The target is a bacterial rhodanese domain-containing protein. Its site is a largely helical surface where exposed arginines border a hydrophobic patch and a histidine-bearing loop.

Target sequence: MYEITPAEAKARLEAGEAKLIDVRERVEWETARIEGSELVPMGDLRQELQRLEALAEESLLVIVCHHGVRSLRVVNWLRSQGVDNCVSMAGGIERWSTQVDAAVPRY

The binder is an antibody Fv, starting as: VH: QVQLVQSGAEVKKPGSSVKVSCKASGGSFSKSNTSWVRQAPGQGLEWMGSIDLALGFTNYAQKFQGRVTITADESTSTAYMELSSLRSEDTAVYYCAREYRDYLHHWGQGTLVTVSS VL: DIQMTQSPSSVSASVGDRVTITCRASQGIGGYLNWYQQKPGKAPKLLIYAADNLQSGVPSRFSGSGSGTDFTLTISSLQPEDFATYYCQQIRIPQTFGQGTKVEIK

This is the structural model for those sequences.
Amino acid sequence: MYEITPAEAKARLEAGEAKLIDVRERVEWETARIEGSELVPMGDLRQELQRLEALAEESLLVIVCHHGVRSLRVVNWLRSQGVDNCVSMAGGIERWSTQVDAAVPRY
Amino acid sequence: QVQLVQSGAEVKKPGSSVKVSCKASGGSFSKSNTSWVRQAPGQGLEWMGSIDLALGFTNYAQKFQGRVTITADESTSTAYMELSSLRSEDTAVYYCAREYRDYLHHWGQGTLVTVSS
Amino acid sequence: DIQMTQSPSSVSASVGDRVTITCRASQGIGGYLNWYQQKPGKAPKLLIYAADNLQSGVPSRFSGSGSGTDFTLTISSLQPEDFATYYCQQIRIPQTFGQGTKVEIK
Repeated sequence: MYEITPAEAKARLEAGEAKLIDVRERVEWETARIEGSELVPMGDLRQELQRLEALAEESLLVIVCHHGVRSLRVVNWLRSQGVDNCVSMAGGIERWSTQVDAAVPRY
Repeated sequence: QVQLVQSGAEVKKPGSSVKVSCKASGGSFSKSNTSWVRQAPGQGLEWMGSIDLALGFTNYAQKFQGRVTITADESTSTAYMELSSLRSEDTAVYYCAREYRDYLHHWGQGTLVTVSS
Repeated sequence: DIQMTQSPSSVSASVGDRVTITCRASQGIGGYLNWYQQKPGKAPKLLIYAADNLQSGVPSRFSGSGSGTDFTLTISSLQPEDFATYYCQQIRIPQTFGQGTKVEIK
């Protein structure tokens, strides 16, 4: 199971069961972002691996990007590194905006 | 503007190796994912593997595991695919394709590799 | 591995016709599907990414839909330049392509 829907991700985040990790570039995050998300650009992920591993022990890591393509690559990589408690948010912030929270702008 | 230029056509004997290059200009090479895809004459597209430079992560299709090596040289913005132990069925056009962010896809022009005695 | 099955294998249609190509995944792939156009002797060209997003510079007569296992590429009004082979691709690892659909203009 490599994916989670935006609706299910919202439910898990509101229940305190998940942590939202945004792997986009900072300029993308400054344009639009999900409140409460943590920005960890893909280029920084290797440096952050131990911390993410520790977070994954406590919460489901929900990895997000613009359309879900980059976040799927990150989940594949995290799992190859032994971090299994992670999923990609299907459709990314684009689908979050259209299906969950229209206040998040599309770009 | 992103452009991908591949090395020229090659003719190889069975049992040898080939290394195809894919030089990128424009865009952020170090943050990109480069895939290698081949197409035998009259056949469809076949994914061989990829390298994600931001993550330092390579993946190979199981069919090619052990025969393919994908690498990159960031100083020259060039990705490489090396296929060893060549057989006649490896005759194909080999493409590189570069993805940056979720939606910027560019393909190289293709490199014909012919494996014949 | 996830197998991708395209339908039909080929289609012969007239200019102005609506053409529909389907792609079925052997397992759920969410929205992780791309569509490509390839003309003879040329590299594939991305048309649609992430199931339903139109790539920049692609005419609006092309559209994609679907999620999970069933996906559709639609050409709303076929043009002479749309003669080509079309491929779907799922992007989970290992990535796989459909076998292609050849569109021929009468």

Numbering runs sequentially along each chain, not by an antibody scheme. Every structure here is predicted, and every verdict on binding is drawn from those models without any measurement. Each round mutates the parent, the best design so far.

Heavy K31 forms a salt bridge with target E25, and heavy F57 rests on target N76, W77 and S80. Heavy D102 pairs with target R70 and hydrogen-bonds to the backbone of target H66, H67, G68 and R70. What does heavy K31->Y/F57->V/D102->Y do?

It is predicted to be severely damaging, and the antibody can no longer be placed reliably. Removing two charge pairs while shrinking an aromatic contact probably costs too much, though no single mutation can be blamed.

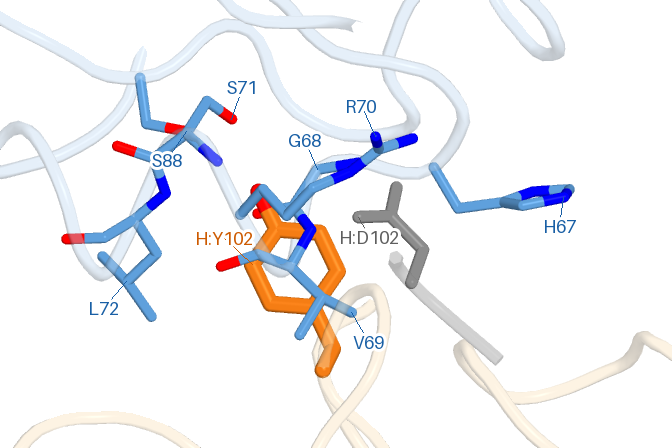
Heavy D102->Y is overlaid on the parent's pose near target H67, G68, V69 and R70, with the old side chain gray, the new one orange and target residues blue. Dashes in these pictures mark polar contacts in a single prediction; the text follows the consensus of the predictions, so the two can differ.

Heavy L53, in CDR-H2, only grazes target R46. How does heavy L53->D fare?

The mutation is predicted to be advantageous and enters the parent. The aspartate finds no steady partner, and heavy A54 loses its backbone hydrogen bond to target R46, so contacts do not explain the gain. An acid may simply suit these arginine-rich surroundings.

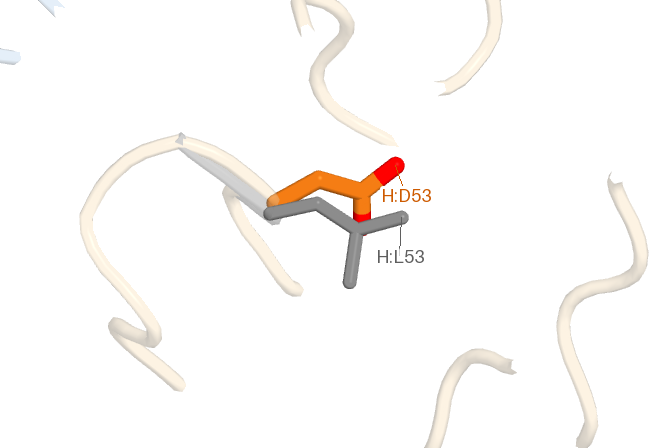
Heavy L53->D is shown with no target residue near enough to draw.

Heavy N33 lies against target R73, while light Q95 has no lasting contact. Light Y32 touches target E3, G68 and L72, hydrogen-bonding to target S88 and the G68 backbone. What follows from heavy N33->H/light Y32->H/light Q95->Y?

Together they are predicted to be advantageous, and all three are kept. Heavy H33 stays on target R73, which light Y95 now brushes. Light H32 hydrogen-bonds to target E3 and sits against V69 and L72. That fit may offset some backbone hydrogen bonds lost by heavy D102, but the credit cannot be divided.

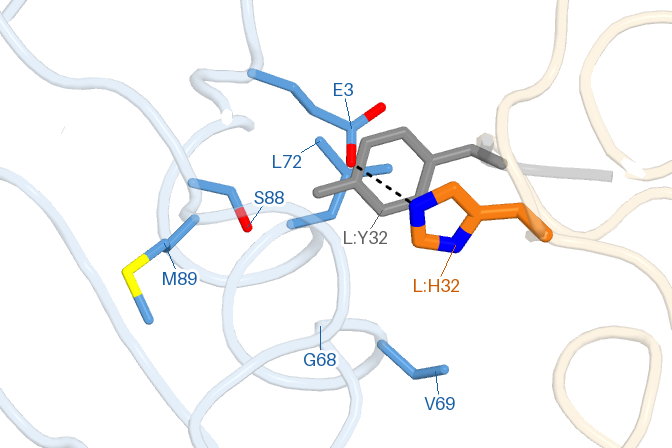
Light Y32->H is shown with target E3, G68, V69, L72 and S88.

Heavy L55 nestles among target M42, L45 and W77. What happens with heavy L55->F?

This is predicted to be damaging, so leucine stays. Phenylalanine touches the same residues, and a backbone hydrogen bond to target R46, regained in the previous round, shifts from heavy A54 to F55. The contacts show no clear cause; perhaps the ring fits less comfortably in this parent.

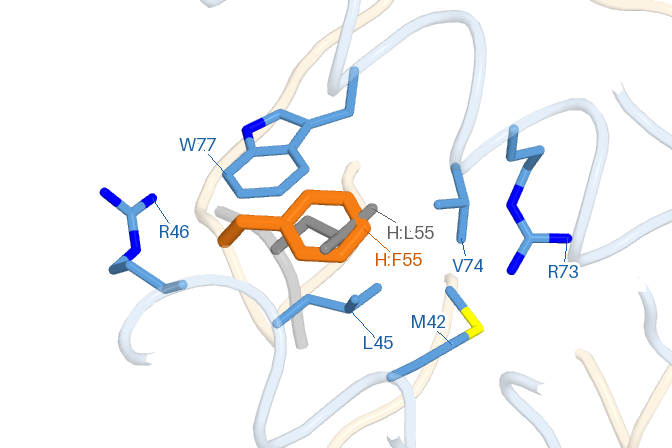
Heavy L55->F is shown among target M42, L45, R46 and W77.

Heavy H33, in CDR-H1, leans on target R73. Does heavy H33->Y make a difference?

It is predicted to be tolerated, with essentially no change, and the parent stands. Tyrosine keeps the contact, and heavy K31 adds one with target G43. Either ring seems able to lie against the arginine.

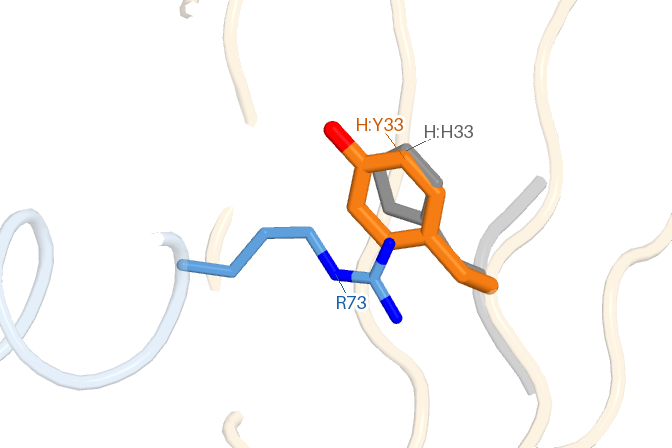
Heavy H33->Y is shown beside target R73.

Heavy R101 pairs with target E28 but also presses against the like-charged R70. Heavy Y103 has no steady contact, and light H32 meets target E3, V69 and L72. What comes of heavy R101->F/heavy Y103->M/light H32->Y?

The set is predicted to be damaging and is dropped. Heavy F101 touches target E28 without a salt bridge, and heavy M103 has no partner. Light Y32 still bonds to target E3 but trades V69 and L72 for G68 and the G91 backbone. The lost charge or the altered packing could be responsible.

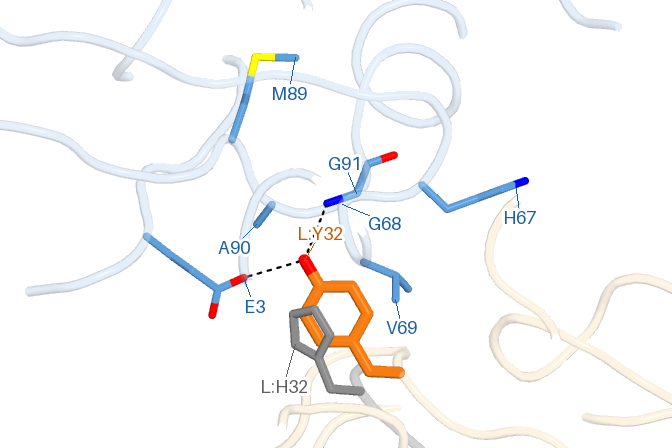
Light H32->Y is shown with target E3, G68, V69 and G91.

Light N53, in CDR-L2, just reaches target H67. What is the effect of light N53->S?

Serine is predicted to be damaging, and asparagine remains. The shorter side chain makes no steady contact, although heavy D102 and light H32 gain some. The glancing touch may matter, but the contacts leave this result unexplained.

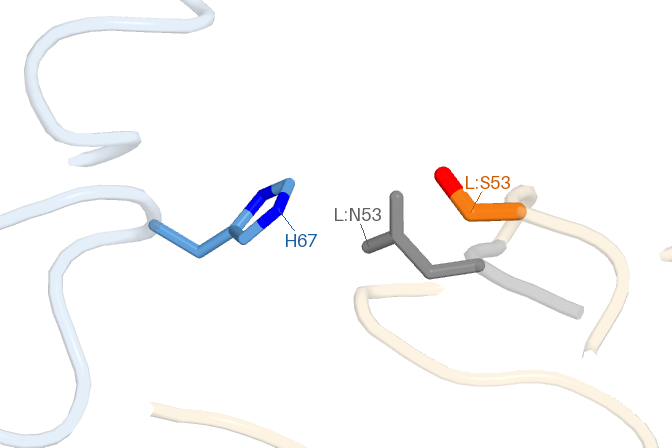
Light N53->S is shown near target H67.

Heavy D102, in CDR-H3, rests on target H67 and forms a salt bridge with R70. How does heavy D102->N turn out?

It is predicted to be severely damaging and is discarded. No dependable pose emerges. Since asparagine keeps nearly the same shape, the negative charge is probably what matters beside target R70 and the neighbouring backbone amides.

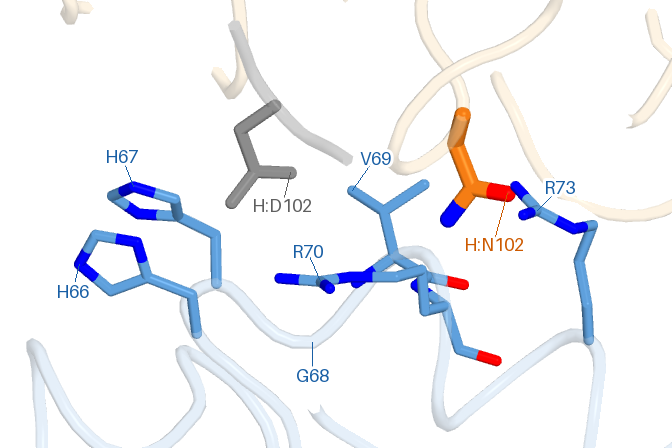
Heavy D102->N is overlaid on the parent's pose near target H66, H67, G68, V69 and R70.

Heavy D52 pairs with target R73, heavy D53 now skims target R46, and light D52 pairs with target R95. Where does heavy D52->Y/heavy D53->N/light D52->E lead?

This combination is predicted to be highly damaging, leaving the parent in place. The model gives no trustworthy pose. Stripping two acids from CDR-H2 while adding bulk plausibly spoils its match to the arginines, though the longer light-chain acid may contribute.

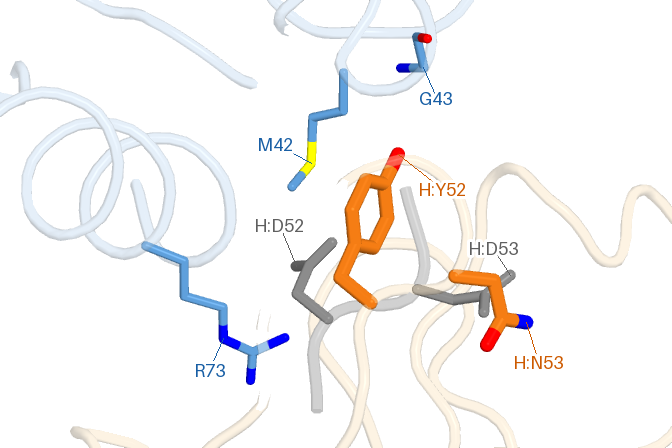
Heavy D52->Y/D53->N is shown with target M42, G43 and R73.

Heavy G56 grazes target R46, heavy R101 lies against target E28 and R70, and heavy L104 has no stable contact. What about heavy G56->D/R101->K/L104->D?

The trio is predicted to be advantageous and becomes the parent. Heavy K101 still touches both target residues, with neither the E28 salt bridge nor the close approach of like charges at R70. Heavy D56 only grazes target R46, and heavy D104 has no partner. Less repulsion and a more negative binder are plausible reasons that this round cannot separate.

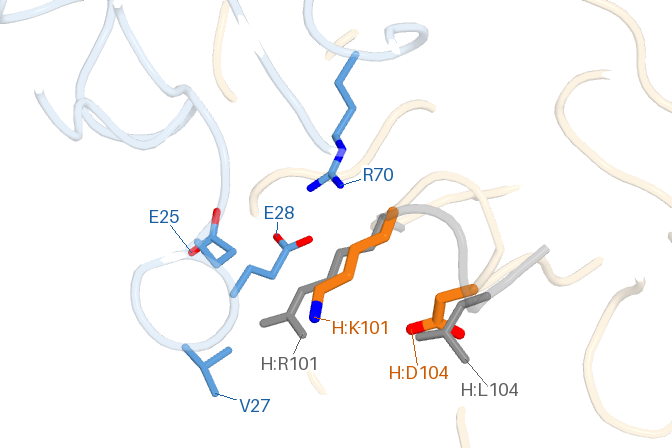
Heavy R101->K/L104->D is shown with target E25, V27, E28 and R70.

Heavy L55 occupies the hydrophobic patch, heavy Y100 brushes target E25 and R70, and light Y95 brushes target R73. How does heavy L55->F/heavy Y100->F/light Y95->D compare?

It is predicted to be tolerated, about level with the parent, and is not adopted. Heavy F55 adds target V74 to its contacts, heavy F100 settles on target E25, and light D95 has no steady partner. Target R73 loses its salt bridge to heavy D52 and its contact with light I93, so gains and losses may cancel.

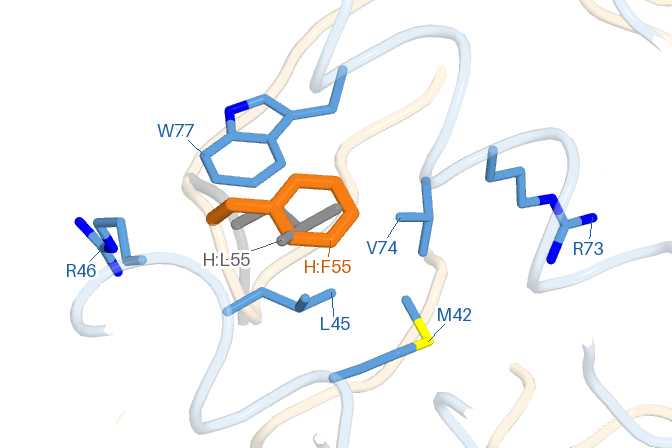
Heavy L55->F is shown among target M42, L45, V74 and W77.

Heavy A54 sits on target M42, light Y49 lies on target H67, and light Y95 skims target R73. What results from heavy A54->I/light Y49->H/light Y95->R?

These mutations are predicted to be strongly damaging, and none is kept. Each position retains its contact, and heavy I54 also reaches target G43, but heavy E99 loses its salt bridge to target R73. A new positive charge near that arginine is one suspect, and crowding by isoleucine is another.

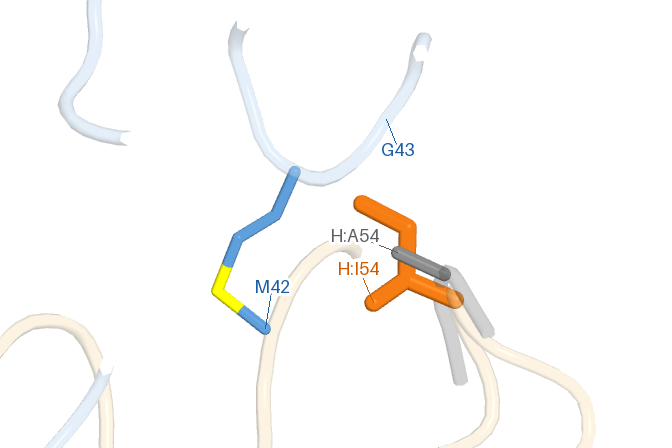
Heavy A54->I is shown beside target M42 and G43.

In CDR-H2, heavy D52 pairs with target R73, heavy A54 touches target M42, and heavy F57 covers target N76, W77 and S80. What does heavy D52->P/A54->G/F57->A bring?

The variant is predicted to be severely damaging and is set aside. Heavy P52 has no steady contact, heavy A57 keeps only target W77, and heavy G54 and L55 are both off target M42. New polar links from heavy G54 and D56 to target R46 apparently cannot replace the lost packing and charge pair.

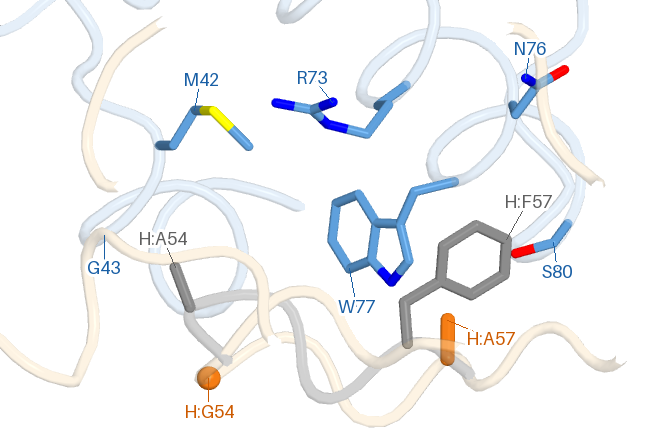
Heavy F57->A/A54->G is shown with target M42, N76, W77 and S80.

Heavy K31 pairs with target E25 and touches G43, while heavy D56 grazes target R46. Light H32 bonds to target E3 and rests on V69 and L72. How does heavy K31->N/heavy D56->Y/light H32->F do?

The parent is retained, as this round is predicted to be damaging. Heavy N31 hardly reaches its former partners, heavy Y56 lies on target R46, and light F32 meets target G68, V69 and L72 without bonding to E3. The added packing probably fails to repay the lost polar interactions.

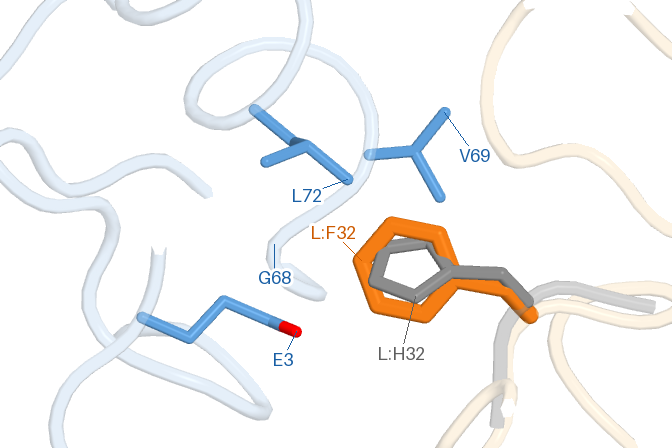
Light H32->F is shown with target E3, G68, V69 and L72.

Light Y49, a framework residue, lies against target H67. What does light Y49->F change?

It is predicted to be tolerated, making no real difference, and tyrosine stays. Phenylalanine holds the same contact, suggesting that the hydroxyl contributes little.

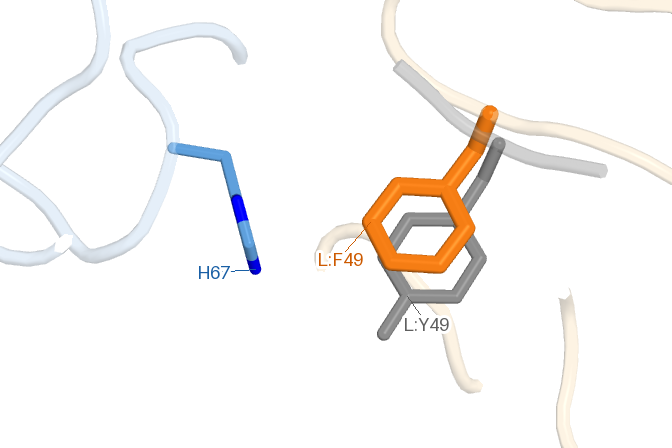
Light Y49->F is shown beside target H67.

The best design carries heavy N33->H/L53->D/G56->D/R101->K/L104->D and light Y32->H/Q95->Y. This set is predicted to be highly advantageous over the start, and its interface is modelled with confidence.

Final sequence: VH: QVQLVQSGAEVKKPGSSVKVSCKASGGSFSKSHTSWVRQAPGQGLEWMGSIDDALDFTNYAQKFQGRVTITADESTSTAYMELSSLRSEDTAVYYCAREYKDYDHHWGQGTLVTVSS VL: DIQMTQSPSSVSASVGDRVTITCRASQGIGGHLNWYQQKPGKAPKLLIYAADNLQSGVPSRFSGSGSGTDFTLTISSLQPEDFATYYCQQIRIPYTFGQGTKVEIK

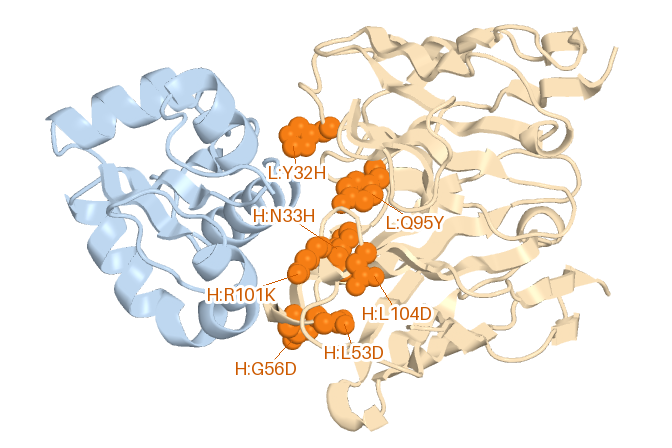
The whole final complex is shown with the target pale blue, the binder pale orange and side chains that differ from the start as orange spheres.

Against this target, the predictions favor acids facing the arginines: heavy D102 at target R70 most clearly, with heavy E99 and D52 at target R73. They also favor covering the hydrophobic patch around target M42 and W77 with a small heavy A54, an aliphatic heavy L55 and an aromatic heavy F57. Rings suit heavy position 33 and light position 49, with some freedom of choice. On evidence from combined mutations only, the target's glutamates are best met by heavy K31 at E25, heavy K101 at E28 and light H32 at E3.

The predictions argue against neutralizing heavy D102, shortening light N53 to serine, or enlarging heavy L55 to phenylalanine on its own. Less directly, they discourage stripping acids or packing from CDR-H2 and placing positive charge beside target R73.